How can a small protein grip a surface that mixes greasy side chains with acids and bases? Nonpolar groups favour burial, while charged groups give up water reluctantly unless they find a partner. This site, formed by the strands and loops of a lipocalin-like domain-containing protein from Prevotellaceae, poses that problem to an 83-residue minibinder.

Target sequence: MKYLSILFAFMFCLSACELETSHNGKLDGWWLLTAVDTLQTGGHANVEAQQCTWAFQGRLLELRDVPGQRGDYLLSFAQHGEDLLLSHPYLSARDSGDIAVQTPQPLHPYGIQTLSEQFSIITIDRQCMVLTSASLRLYFRKL

Starting binder sequence: SMEEIFMVLRFAEFASKPFKKVSPLKTEFYANQFIVWLERKGFKEGAKEGEEILKNFLEAKTEEEKEKYFEQLKKLIKKYLSQ

Structure prediction before any mutation:
Amino acid sequence: MKYLSILFAFMFCLSACELETSHNGKLDGWWLLTAVDTLQTGGHANVEAQQCTWAFQGRLLELRDVPGQRGDYLLSFAQHGEDLLLSHPYLSARDSGDIAVQTPQPLHPYGIQTLSEQFSIITIDRQCMVLTSASLRLYFRKL
Amino acid sequence: SMEEIFMVLRFAEFASKPFKKVSPLKTEFYANQFIVWLERKGFKEGAKEGEEILKNFLEAKTEEEKEKYFEQLKKLIKKYLSQ
Repeated sequence: MKYLSILFAFMFCLSACELETSHNGKLDGWWLLTAVDTLQTGGHANVEAQQCTWAFQGRLLELRDVPGQRGDYLLSFAQHGEDLLLSHPYLSARDSGDIAVQTPQPLHPYGIQTLSEQFSIITIDRQCMVLTSASLRLYFRKL
Repeated sequence: SMEEIFMVLRFAEFASKPFKKVSPLKTEFYANQFIVWLERKGFKEGAKEGEEILKNFLEAKTEEEKEKYFEQLKKLIKKYLSQ
């Protein structure tokens, strides 16, 4: 009985800590999208001038453009090893709360082509990140 | 540093907005950033307080309760940005 109670309390603490203090290592912070390769065609586009950023914190990914012309999007993300899963995109609308994004077109400037998108993390360090989806390769610089 | 200055300005901007102008997901995002910032600055008591307020905000069942905890987040931010 004592050991079962201790184990239960320990499991409680672990769950609470995970929810409140989640940190994502090198992934956390602000990333500027600089270039996009289209895998099917071999095309390459420099997109740095669009000033599109990804920012990870806790369980959320925030997408925004620095000029503020596209609106702000919040997505859920999960990392499993080298796999990065994005899902449940919302437009962060004033007065209307969070509005579920129903089609992927608003996410296209950020290199996201589906409402539930999977990336492989090809490289990540303190300065650069490279992600690959089924169709695109995304290049980032850390801000 | 410039990064620190930008973070402080973002927290001040967040804290200047009324409840109706910040969506729940954005509130969660920035509150988590602020909690981590408090931890990095050594404000462990503030970080624990922030975690509790955010938890209460996320669990709140009414808009009135969410607004209550949103205002508590703003007060916490203002308290620690003045230090």

Every structure and binding effect here is computed rather than measured. Each trial is compared with the working design, the best variant so far.

## Trial 1: Y30→Q

Binder Y30, in helix 2, hydrogen-bonds to target R64. Is Y30→Q favourable or unfavourable for binding?

Prediction: Favourable, and it is carried forward. Q30 makes no steady target contact, but binder R10 now rests against target R64, perhaps using room the tyrosine frees.

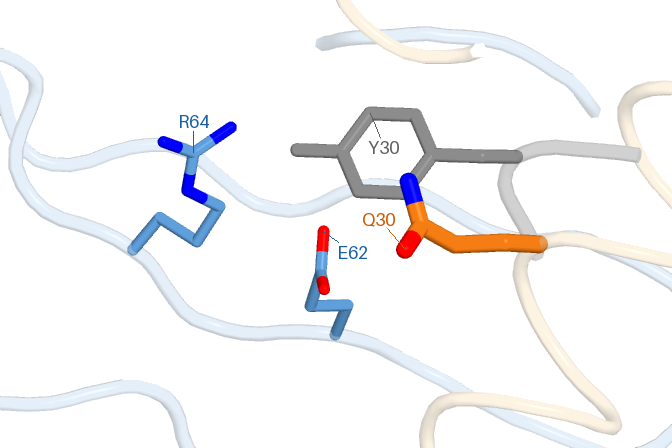
Y30→Q beside target E62 and R64, with the old side chain gray, the new one orange and target residues blue. Throughout, dashed lines are the polar contacts of just the one model drawn; the description keeps to bonds found in a majority of the models.

## Trial 2: K20→E and L25→A

Binder loop residue K20 grazes target R94 and D95. Binder L25, in helix 2, nestles against target L60, L74, Y90 and D98, with a backbone hydrogen bond to D98. Would K20→E with L25→A be a step backward?

Prediction: Yes, modelled binding worsens greatly. E20 has no steady contact, and A25 scarcely reaches the target. Lost nonpolar packing is a likely cause, though neither substitution is isolated.

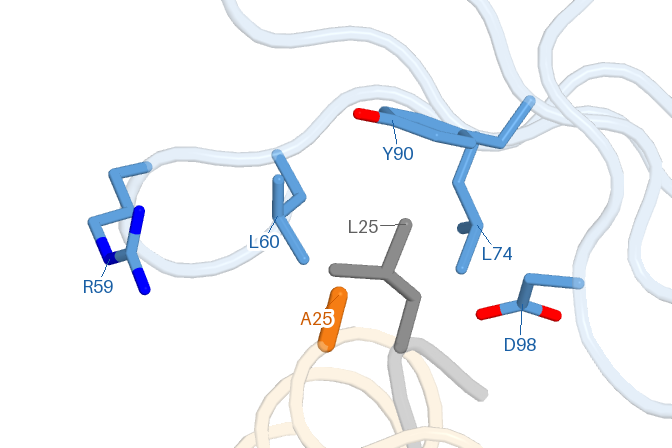
L25→A with target L60, L74, Y90 and D98.

## Trial 3: R10→F

Binder R10, in helix 1, lies against target W30 and like-charged R64 and forms a salt bridge with E62. Does R10→F give a stronger binder or a weaker one?

Prediction: A weaker one is expected. The binder shifts, and F10 only brushes target R64. The ring seems to replace neither arginine's packing nor its polarity.

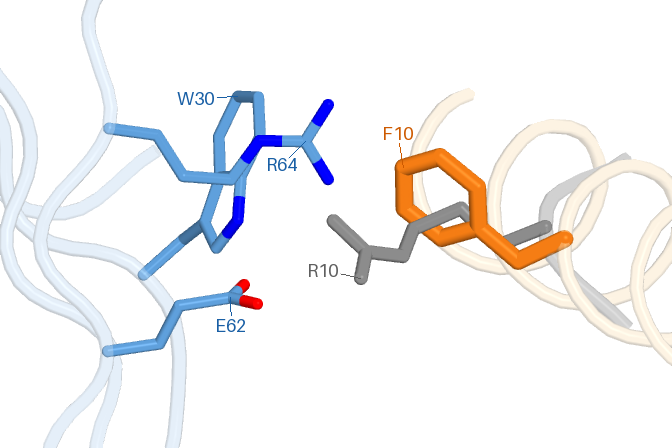
R10→F with target W30, E62 and R64.

## Trial 4: F29→S

Binder F29, in helix 2, presses against target A55, Q57, L60, E62 and L74. How does F29→S compare with the working design?

Prediction: Its computed affinity falls far short. S29 only skims target L60, E62 and L74, probably leaving the ring's space unfilled.

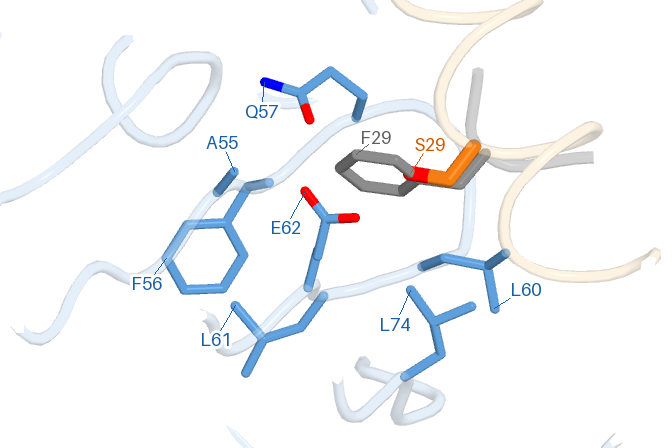
F29→S with target A55, Q57, L60, E62 and L74.

## Trial 5: F29→Y

F29→Y adds a hydroxyl to the binder ring that covers target A55, L60 and their neighbours. Is this variant worse at binding?

Prediction: Yes, it is modelled as far worse. Y29 keeps most of the packing and hydrogen-bonds to the backbone of target A55. That bond may not repay the cost of accommodating a polar group.

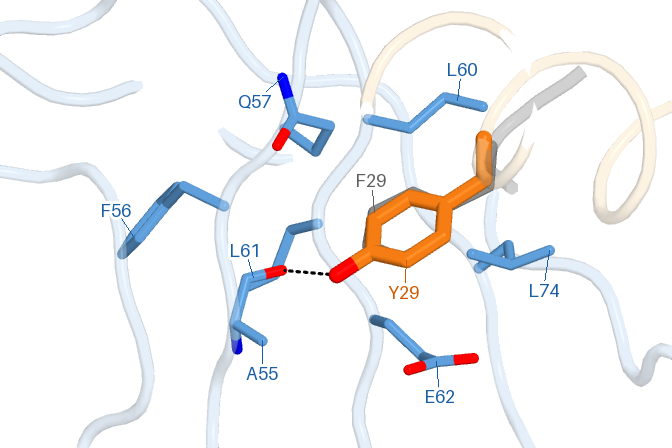
F29→Y with target A55, Q57, L60, E62 and L74.

## Trial 6: R10→Y and F11→L

In binder helix 1, R10 contacts target W30, E62 and R64, while F11 has no steady target partner. Is R10→Y with F11→L favourable or unfavourable?

Prediction: Favourable, and both are kept. Y10 lies against target W30 and R64, binder M2 and F6 reach target L143, and binder E3 meets target W30. Relieving repulsion while preserving packing may outweigh the lost E62 salt bridge, but F11→L could also contribute.

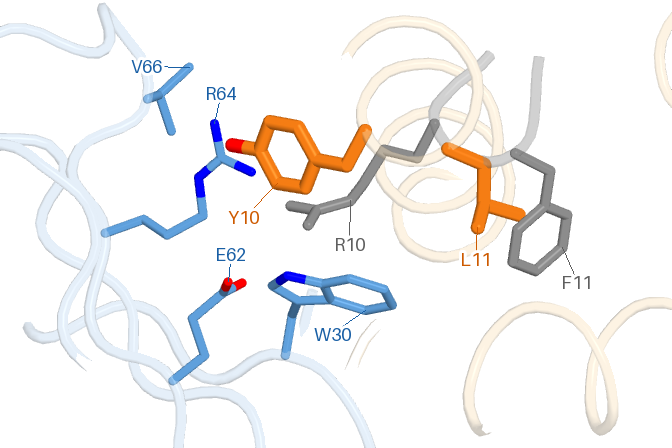
R10→Y and F11→L with target W30, E62, R64 and V66.

## Trial 7: V22→N

Binder loop residue V22 lightly touches target G97. Would V22→N be a step backward?

Prediction: Yes, expected binding worsens sharply. N22 grazes target R94, which loses its backbone hydrogen bonds with binder E13 and K17. Valine's own contacts explain little; it may support the loop's shape.

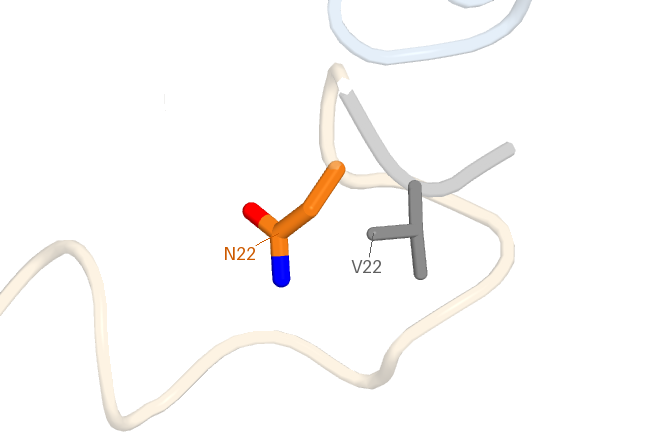
V22→N, with no target residue close enough to draw.

## Trial 8: M7→F

Binder M7, in helix 1, leans on target W30. Does M7→F make a stronger binder or a weaker one?

Prediction: A much weaker one, as modelled. F7 makes no steady contact, and binder M2 loses target L143. A rigid ring may not fit where flexible methionine does.

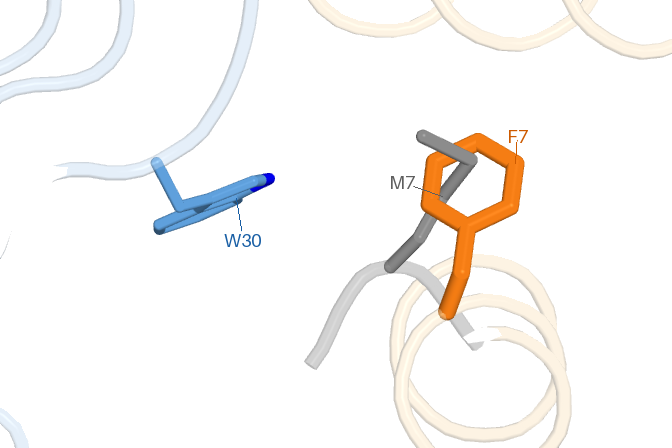
M7→F with target W30.

## Trial 9: F29→K

Binder F29 touches target E62 as well as A55, Q57, L60 and L74. How does F29→K compare with the working design?

Prediction: It falls far short in computed affinity. K29 retains those partners and adds a salt bridge to target E62, but burying a charge beside leucines probably costs more than it returns.

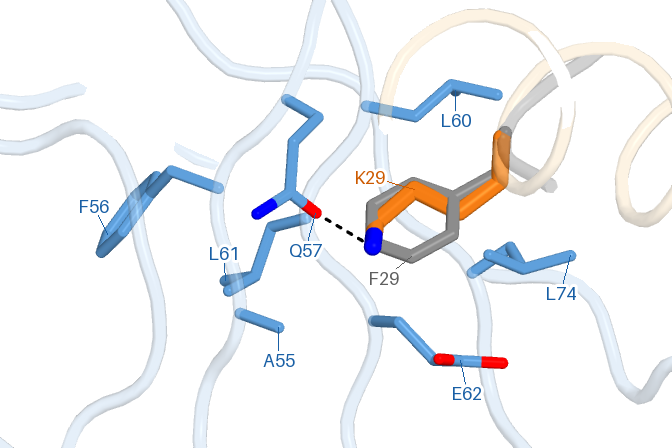
F29→K with target A55, Q57, L60, E62 and L74.

## Trial 10: K26→Q

Binder K26, in helix 2, forms salt bridges with target E62 and D72, near like-charged R64. Is K26→Q worse at binding?

Prediction: Yes, it is computed to be far worse. Q26 offers only a hydrogen bond to target E62, suggesting that the paired acids favour a positive charge.

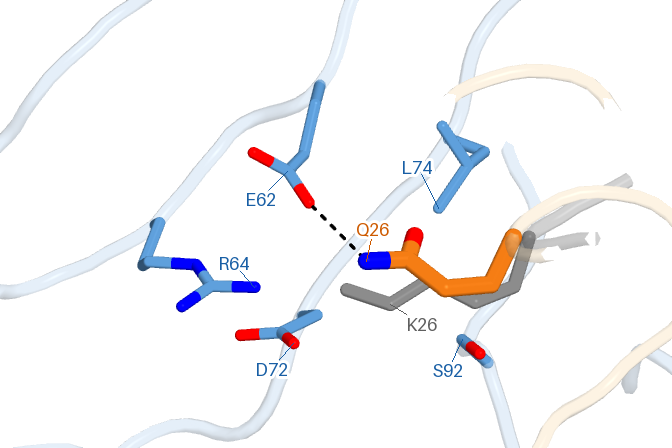
K26→Q with target E62, R64 and D72.

## Trial 11: F6→L

Binder F6, in helix 1, sits against target V66 and L143. Is F6→L favourable or unfavourable?

Prediction: Favourable, and it joins the working design. L6 contacts target W30 instead, so the smaller side chain may help the helix settle around the tryptophan.

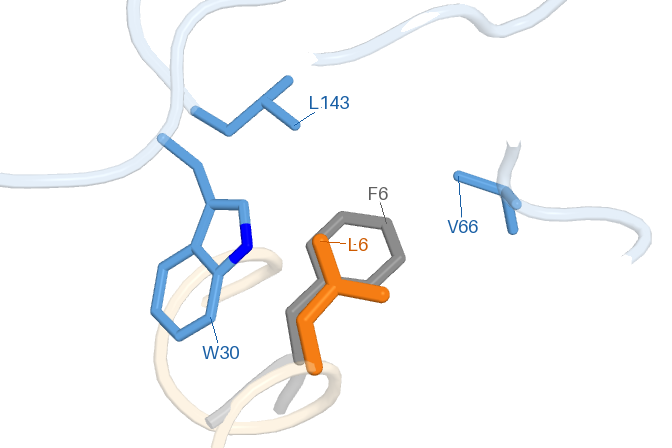
F6→L with target W30, V66 and L143.

## Trial 12: K20→H

Binder K20 now rests on target D95 and shares a backbone-to-backbone hydrogen bond with target R94. Would K20→H be a step backward?

Prediction: Yes, modelled binding worsens. The H20 backbone bonds to target D95 and S96 instead, and binder E13 and K17 lose their hydrogen bonds to target R94. The rearranged loop contacts appear to be a poor exchange.

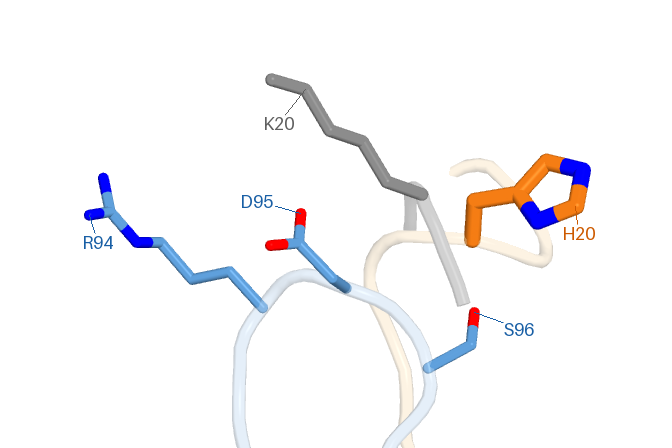
K20→H with target R94, D95 and S96.

## Trial 13: E3→D and K17→T

Binder E3, in helix 1, touches target W30. Binder loop residue K17 lies along target R94, sharing a backbone hydrogen bond. Does E3→D with K17→T give a stronger binder or a weaker one?

Prediction: A weaker one is expected. D3 still touches target W30, while T17 has no steady contact. A looser hold on target R94 is a plausible cause, though either substitution could contribute.

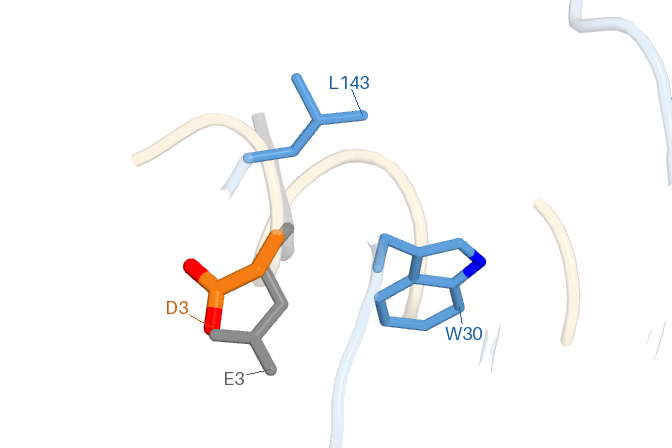
E3→D with target W30 and L143.

## Trial 14: K21→S

Binder loop residue K21 contacts target S96 and G97 and bonds backbone to backbone with R94. How does K21→S compare with the working design?

Prediction: Its expected affinity falls short. S21 merely brushes target D95, and neighbouring hydrogen bonds to target R94 disappear. Lysine's length may help keep the loops aligned.

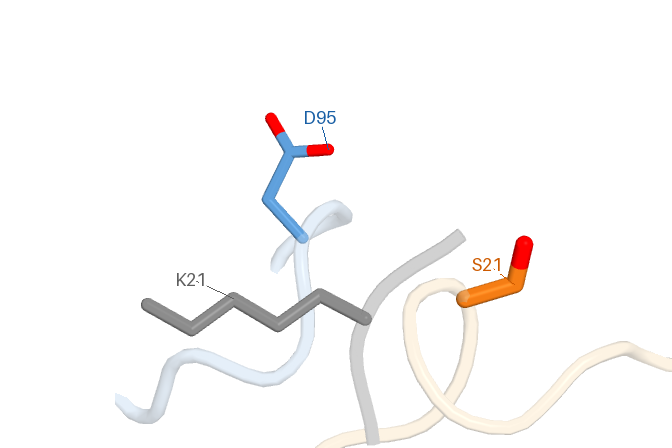
K21→S with target D95, the old binder laid onto the new pose.

## Trial 15: L25→E

Binder L25 sits among target L60, L74, Y90 and D98. Is L25→E worse at binding?

Prediction: Yes, it is modelled as much worse. E25 makes only glancing contact with target R59, L60 and L74. As with alanine, nonpolar packing fades, and an acid probably suits this patch poorly.

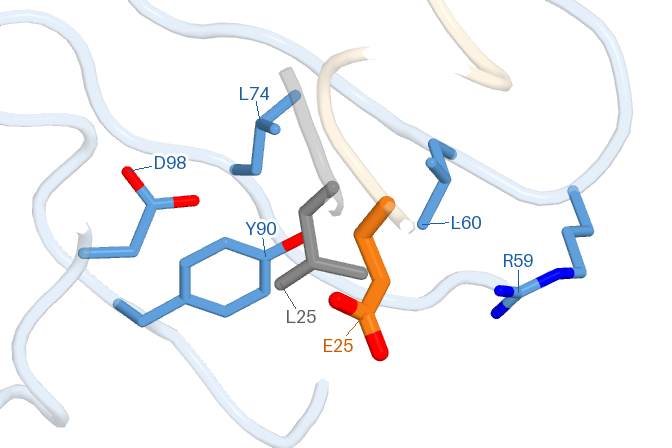
L25→E with target R59, L60, L74, Y90 and D98.

## Trial 16: F19→Y and F29→M

Binder loop residue F19 leans on target R94, while binder F29 covers target A55, Q57, L60, E62 and L74. Is F19→Y with F29→M favourable or unfavourable?

Prediction: Unfavourable. Y19 loses steady contact, while M29 keeps the ring's partners. The lost loop contact, a poorer fit by methionine, or both could be responsible.

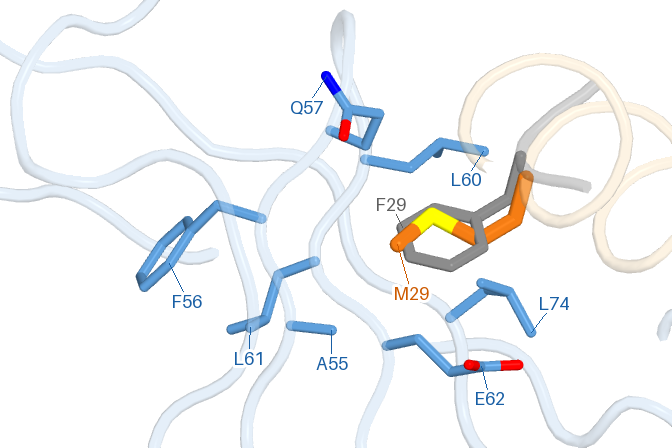
F29→M with target A55, Q57, L60, E62 and L74.

## What this target wants

The best design carries F6→L, R10→Y, F11→L and Y30→Q. It is predicted to bind far better than the start, with a confidently modelled interface.

Final binder sequence: SMEEILMVLYLAEFASKPFKKVSPLKTEFQANQFIVWLERKGFKEGAKEGEEILKNFLEAKTEEEKEKYFEQLKKLIKKYLSQ

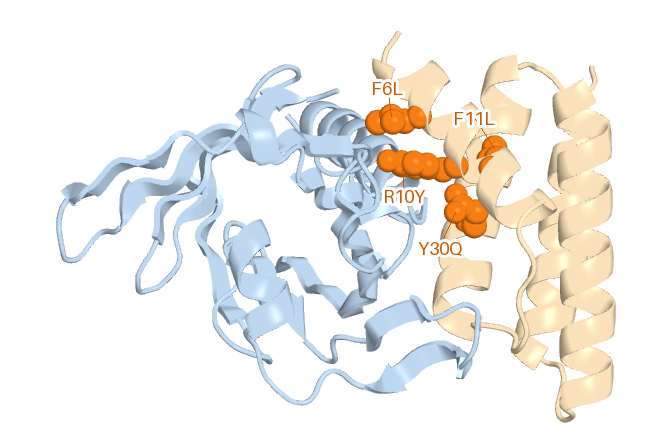
The final complex, with the target pale blue, the binder pale orange and side chains that differ from the start as orange spheres.

In binder helix 2, the predictions favour nonpolar L25 and F29 against target L60 and L74, positive K26 beside target E62 and D72, and glutamine over tyrosine at position 30. In helix 1, they favour aliphatic L6 and flexible M7 around target W30, joined by Y10, whose polar-tipped ring is tested only alongside L11. In the binder loop, they favour retaining K17, F19, K20 and K21 around target R94, together with neighbouring V22.

They argue against small, polar or charged replacements at binder positions 25 and 29, removing the charge at 26, phenylalanine at 7 or 10, and disturbing the loop. At position 29 especially, they prefer a well-fitted nonpolar ring to an extra hydrogen bond or salt bridge.